The binder in this study, a nanobody, covered a broad and largely acidic surface of a SprT-like domain-containing protein from a Candidatus Acetothermia bacterium. The site took in a loop rich in glutamate and aspartate, the short strand that follows it, and the neighbouring helices.

Target sequence: MPHRRKRLRWIKIGLARYELRWTIEGLRDGEEDGLFDPVGGTIKLHPELRDQPAEAFYVLVHELLHALIYTYGPRMSEAREEDLVTRWAMPLAEALVESGLVNLKEIKL

Starting nanobody: QVQLQESGGGLVQAGGSLRLSCAASGTDTRNGKAGWYRQAPGKEREFVATIGGFGFTRYADSVKGRFTISRDNAKNTVYLQMNSLKPEDTAVYYCAVIYRSSTVGRPRPQYWGQGTQVTVSS

The predicted pose of the binder on its target:
Amino acid sequence: MPHRRKRLRWIKIGLARYELRWTIEGLRDGEEDGLFDPVGGTIKLHPELRDQPAEAFYVLVHELLHALIYTYGPRMSEAREEDLVTRWAMPLAEALVESGLVNLKEIKL
Amino acid sequence: QVQLQESGGGLVQAGGSLRLSCAASGTDTRNGKAGWYRQAPGKEREFVATIGGFGFTRYADSVKGRFTISRDNAKNTVYLQMNSLKPEDTAVYYCAVIYRSSTVGRPRPQYWGQGTQVTVSS
Repeated sequence: MPHRRKRLRWIKIGLARYELRWTIEGLRDGEEDGLFDPVGGTIKLHPELRDQPAEAFYVLVHELLHALIYTYGPRMSEAREEDLVTRWAMPLAEALVESGLVNLKEIKL
Repeated sequence: QVQLQESGGGLVQAGGSLRLSCAASGTDTRNGKAGWYRQAPGKEREFVATIGGFGFTRYADSVKGRFTISRDNAKNTVYLQMNSLKPEDTAVYYCAVIYRSSTVGRPRPQYWGQGTQVTVSS
């Protein structure tokens, strides 16, 4: 039954594939909502967000922005990258959901 | 420069109500997890409530049904409505904005207010 649902397991950015994992493993202090690990090839989401698709999508967009910068640049300091991604992730996620381009009921996270 | 300013604390009788406010500047409270934590004398700081960017709320079991977290996006302000207050709710209440995620090997930004005292007398 679960295997018949289309579930997003990988996200491809350029030539890299990032495994999407629902786990607290490696999330710092147990309260981090997500983590981008470019060397390990993963994007982690906190399991408690499974029942909160809008929040999960926002966290995924946040990590995807990090992955885009990692893959395509531009080069920037860590502080500048965090500031940019933090400022842009919520409005981008909101625009995609509120426009109807992303249907949260059909997201297979 | 991120600043969080709490207000609305004070002395209240058991069964009473208070509303805490947290005005944020330098960050948008929707861009992370905004919330309230509290610390009673001699105890560790504990989670009270959080609100996510899309309005998802979480509460500690000890306050569920009595406290309500909300946000006014236009004012960039987070509120905690505290009803049916008990003496065990006495604590310093801290507003926090904790950014929800990071990249491996980087610090996760988190910002804290100075705290506001809530004292519930019997």

All structures and binding effects described here were predicted by computer, and none was measured in a laboratory. Residues are numbered sequentially along each chain, without an antibody numbering scheme, and CDR1, CDR2 and CDR3 are the nanobody's binding loops. At each step, a script made two substitutions in the best design so far.

## Step 1: F54A and S102N

In CDR2, F54 lay against the target's A54, E55, Y58, M90 and E94. In CDR3, S102 hydrogen-bonded to target R28, E32 and the F36 backbone. Predicted binding was about the same after the substitutions, so the starting design stayed.

Alanine lost M90 and E94 but kept a backbone hydrogen bond to E55, while asparagine kept the F36 bond and reached target E82. Neither original side chain appeared essential, although opposing effects could have cancelled.

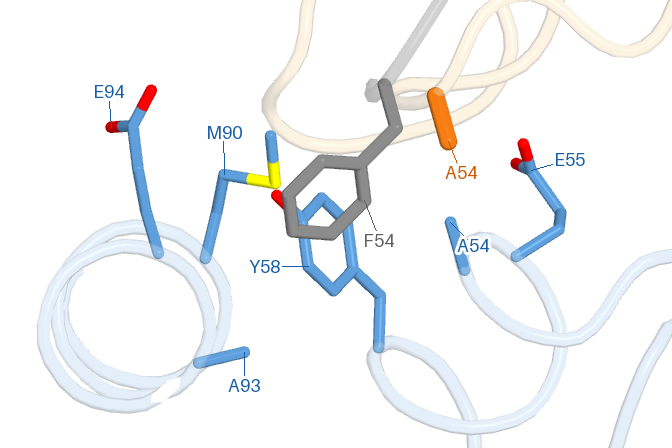
F54A beside target E55, Y58, M90 and E94, with the old side chain in gray, the new one in orange and target residues in blue. Here and below, any dashes link polar atoms that lie close in one sampled model; a bond that most other predictions lack is treated as absent in the text.

## Step 2: G52N and R108Q

The binder's G52 only grazed target E55, and R108 rested on target E32. This pair came out far behind in the prediction and was dropped.

No reliable bound structure emerged. Asparagine may have crowded CDR2, or removing a positive charge beside the acidic loop may have been costly.

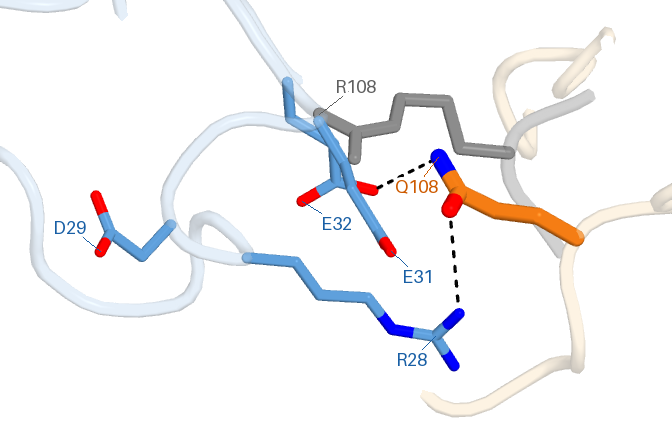
R108Q with target R28, D29, E31 and E32.

## Step 3: G32K and R106Y

G32 in CDR1 had little contact beyond brushing target Y58. R106 in CDR3 formed salt bridges with target E78 and E81, and its backbone bonded to target R28. Predicted binding was stronger, and both substitutions were carried forward.

The lysine settled against target T86, while the tyrosine lay on E78 and E81 and hydrogen-bonded to the latter. Nearby, the binder's P107 and R108 gained contacts too. A closer fit may have outweighed the lost salt bridges, though neither substitution can be credited alone.

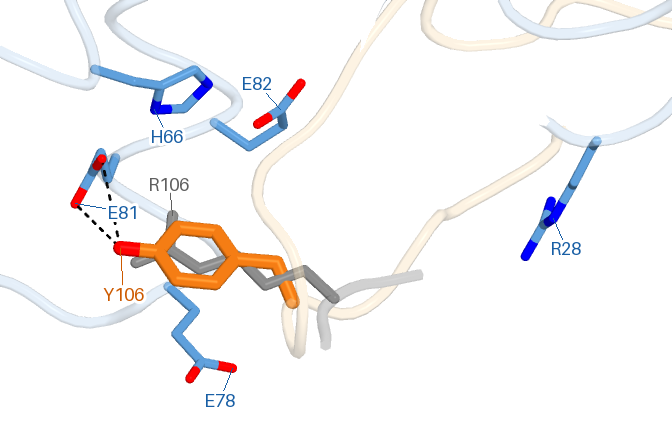
R106Y with target R28, E78, E81 and E82.

## Step 4: N31S and S102F

The backbone of N31 hydrogen-bonded to target Y58, and that of S102 paired with the target strand at G34 and F36. The variant was expected to be a much weaker binder and was set aside.

It could not be placed on the target with confidence. Since asparagine had been tolerated at binder position 102, a plausible problem was the larger phenyl ring disturbing the strand pairing.

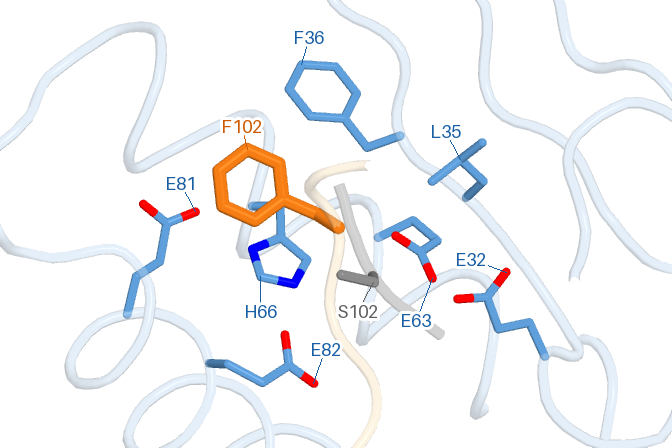
S102F among target E32, L35, F36, H66 and E82.

## Step 5: F56L and Y106E

F56 covered target E48, L49, Q52 and E55, while Y106 lay on target E78 and E81. The substitutions were predicted to be highly damaging and were not kept.

There was no trustworthy complex to inspect. A glutamate facing two target glutamates would probably be repelled, and leucine may also have covered its patch less well.

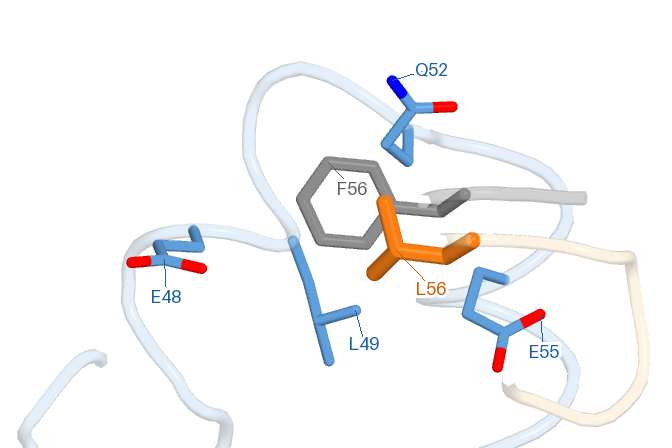
F56L with target E48, L49, Q52 and E55.

## Step 6: K33F and S102Y

K33 made a salt bridge with target D33 and a hydrogen bond to the backbone of target E31. S102 paired with the target strand. Predicted binding was far weaker, leaving the best design so far unchanged.

The binding arrangement was uncertain. Another aromatic ring at binder position 102 fitted the idea of limited room there, but losing the lysine's charge could also explain the result.

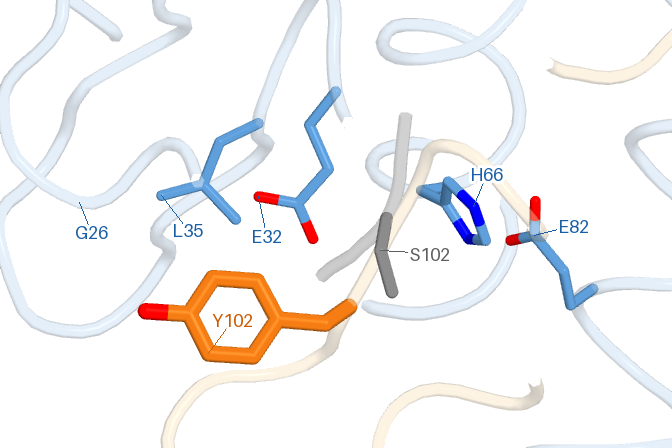
S102Y among target E32, L35, H66 and E82.

## Step 7: G53K and Y99P

G53 made only glancing contact with target E55 and M90, and Y99 leaned on target E82 and T86. The prediction put this variant far behind, and it was discarded.

With no dependable structure, the cause remained open. Lysine might not fit where glycine had been, and proline both removes the aromatic ring and constrains the backbone.

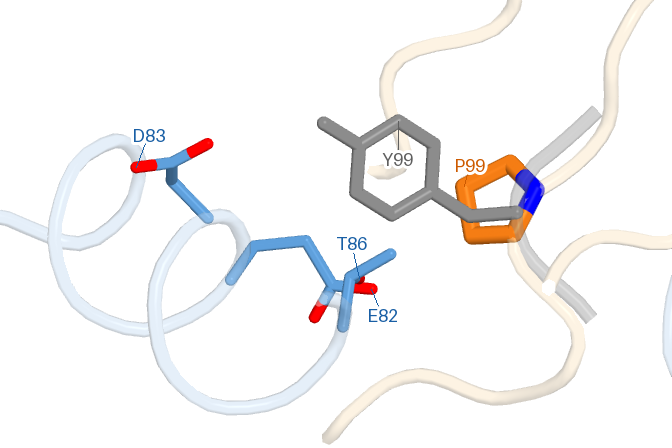
Y99P with target E82, D83 and T86.

## Step 8: R100P and T103V

R100 formed salt bridges with target D33 and E55, bonded to the D33 backbone and touched target Y58. T103 sat on target F36 and P38 and hydrogen-bonded to H66. The pair was predicted to be advantageous and joined the best design so far.

P100 made backbone hydrogen bonds with both D33 and G34 of the target and nestled against its Y58 and H62. V103 contacted F36, P38 and H66. Proline may have held CDR3 in a shape suited to strand pairing, and valine may have suited its mostly nonpolar surroundings.

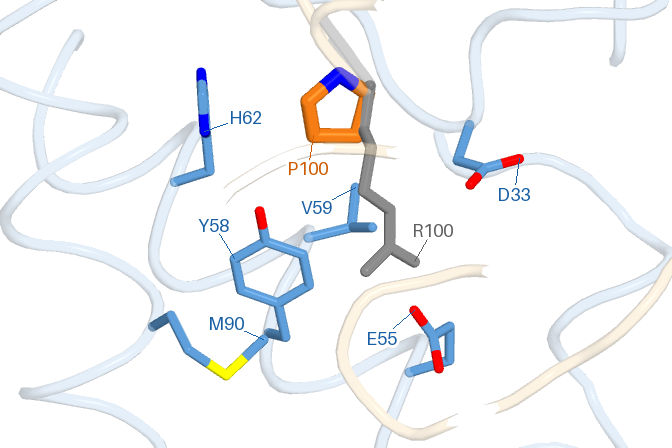
R100P with target D33, E55, Y58 and H62.

## Step 9: I98R and Q110I

I98 rested against target E31, while Q110 hydrogen-bonded to that glutamate and touched target R28. The resulting design was expected to be a stronger binder, so both substitutions stayed.

R98 formed salt bridges with target D29 and E31 and bonded to the R28 backbone, whereas I110 made no lasting contact. Matching the acidic loop with a positive charge was the likeliest explanation, although the arginine was never tested alone.

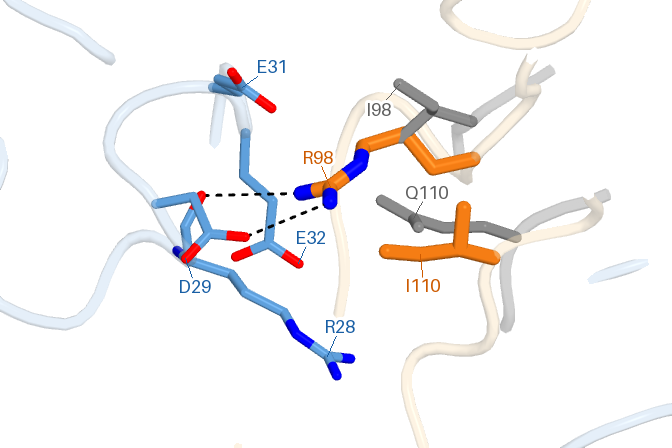
I98R and Q110I with target R28, D29, E31 and E32.

## Step 10: F54P and S101G

F54 spread across the target helices, its backbone bonded to target E55. S101 fitted against target G34, H62 and E63, hydrogen-bonding to each. Predicted binding weakened sharply, and the pair was rejected.

Proline, which has no backbone NH, lost the E55 bond, and glycine scarcely reached the serine's former partners. Because alanine had been tolerated at binder position 54, these missing hydrogen bonds seemed a better explanation than the missing phenyl ring.

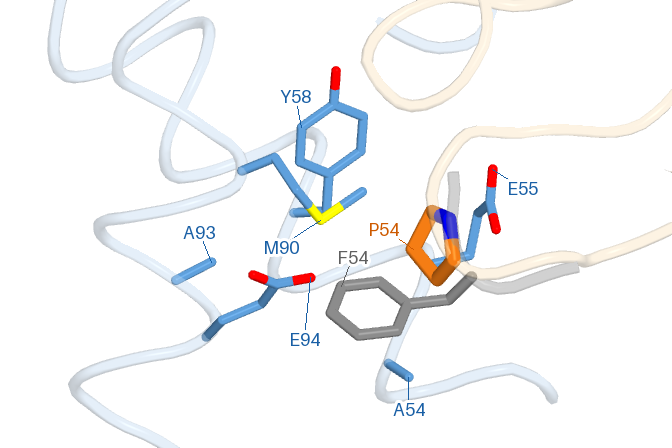
F54P with target E55, Y58, M90 and E94.

## Step 11: F56M and P107L

F56 lay over target E48, L49, Q52 and E55, and P107 met target E78. This variant fell far behind in the prediction and went no further.

Methionine retained the phenylalanine's partners, but leucine left E78, and the binder's G55, R98 and S101 each lost a hydrogen bond. Other contacts appeared, so the structure did not fully explain the size of the drop. Losing proline's rigidity may have unsettled CDR3.

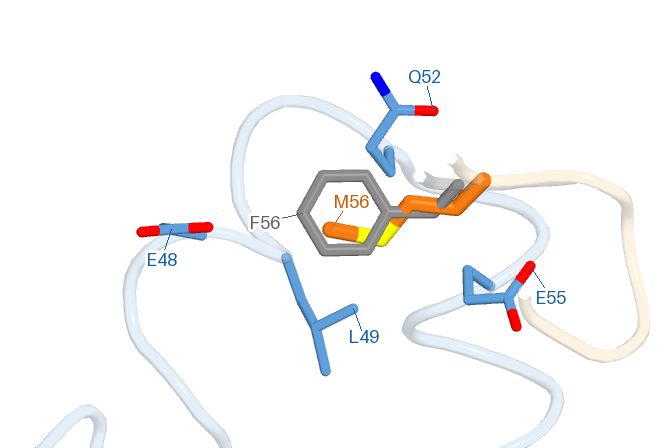
F56M with target E48, L49, Q52 and E55.

## Step 12: K33Y and R108T

Both original residues gripped the target's acidic loop: K33 at E31 and D33, and R108 at G26, R28 and E32. Replacing them was predicted to be damaging, so they were retained.

Tyrosine turned to target E55 and Y58, while threonine made only faint contacts. The new interactions apparently did not make up for the lost salt bridges to D33 and E32.

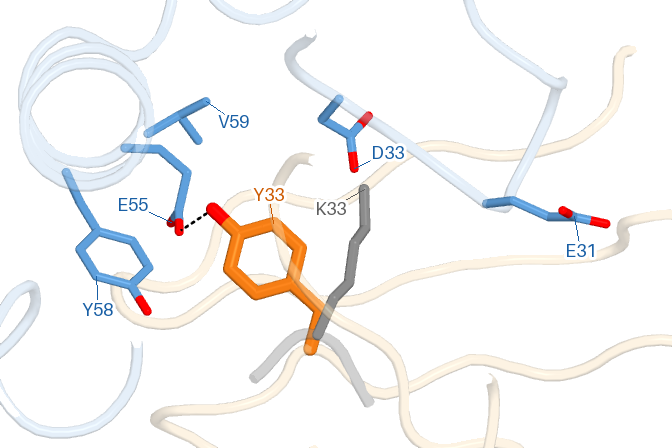
K33Y with target E31, D33, E55 and Y58.

## Step 13: G53L and F54D

G53 and F54 both offered backbone hydrogen bonds to target E55, and the F54 ring extended to target M90, A93 and E94. The variant was expected to bind much more weakly and was dropped.

Its position on the target was unresolved. Aspartate would bring a negative charge near E55 and E94, and leucine might distort a turn that relied on glycine.

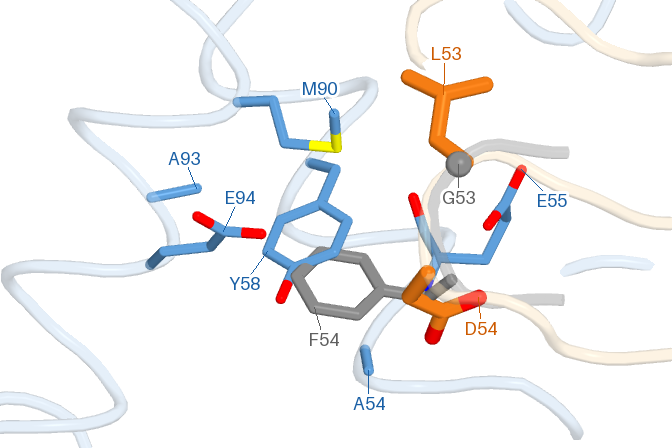
G53L and F54D with target E55, Y58, M90 and E94.

## Step 14: K32N and G105L

By now K32 only skimmed target Y58 and T86, and G105 was just within reach of target E78. Predicted binding was much weaker, and neither substitution was kept.

Asparagine stayed marginal, while leucine contacted target P38. The binder's R98 lost its bond to target R28, and P100 its bond to target G34. The glycine may have mattered by allowing CDR3 to bend, though the lost lysine could have contributed.

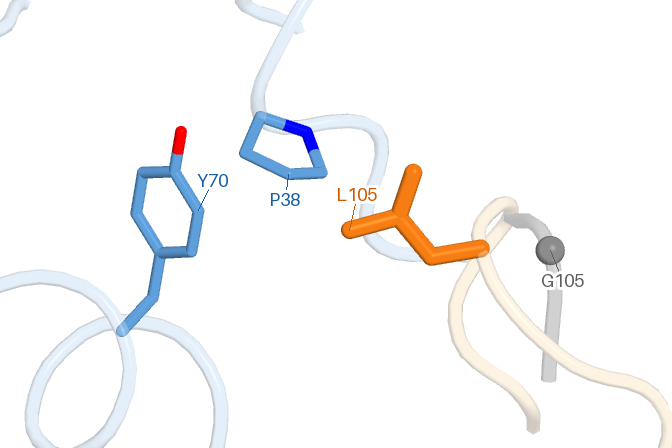
G105L with target P38 and Y70.

## Step 15: N31S and R98G

N31 touched target T86 and bonded through its backbone to target Y58. R98 engaged target R28, D29 and E31. The pair came out behind in the prediction and was left out.

Serine preserved the Y58 bond but lost T86, and glycine had no stable contact. Removing the arginine's salt bridges was the likely cost, consistent with step 9.

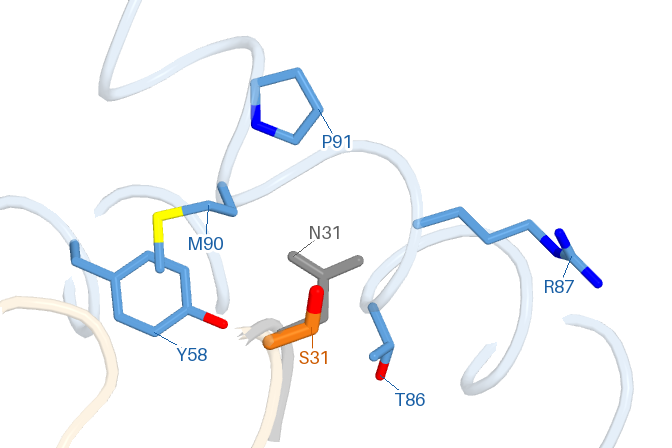
N31S with target Y58, T86, R87 and M90.

## Step 16: Y99G and V104A

Y99 lay against target E82 and T86. V104 contacted target L35 and D37 while pairing with the F36 backbone. With the smaller residues, predicted binding was weaker, and the best design so far stood.

Glycine lost the tyrosine's contacts, and alanine kept the backbone pairing but no longer reached L35. The binder's S101 also lost contacts, suggesting that CDR3 sat less snugly.

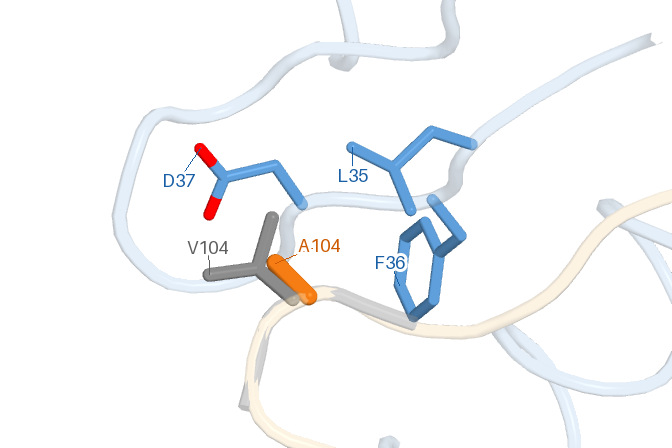
V104A with target L35, F36 and D37.

## What the predictions favor

The best design overall came from step 9 and carried G32K, I98R, R100P, T103V, R106Y and Q110I. Its interface was modelled with confidence, and its predicted binding was far stronger than that of the starting nanobody.

Final sequence: QVQLQESGGGLVQAGGSLRLSCAASGTDTRNKKAGWYRQAPGKEREFVATIGGFGFTRYADSVKGRFTISRDNAKNTVYLQMNSLKPEDTAVYYCAVRYPSSVVGYPRPIYWGQGTQVTVSS

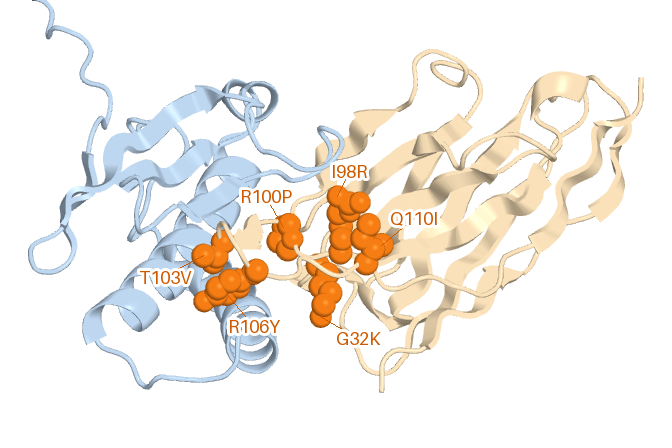
The final complex, with the target in pale blue, the binder in pale orange and the side chains that differ from the start as orange spheres.

Because substitutions came in pairs, preferences at single positions are inferences. The predictions favor a CDR3 that pairs backbone to backbone with target residues D33 to F36. In the binder, that meant proline at 100, a hydrogen-bonding serine at 101, a small polar residue at 102 and valines at 103 and 104, with tyrosines at 99 and 106 lying against a target helix.

They also favor positive side chains at binder positions 33, 98 and 108, facing the acidic loop. Charge was not needed everywhere, since the arginines at 100 and 106 were replaced in designs that came out ahead. In CDR2, the favored arrangement kept backbone hydrogen bonds to target E55 and a phenylalanine at 56, while the ring at 54 appeared dispensable.

The predictions argue against aromatic residues at binder positions 33 and 102, acidic ones at 54 and 106, and proline at 54 or 99. They also favor leaving the binder's G52, G53, G105 and P107 alone, as these residues may shape the loops that carry the interface.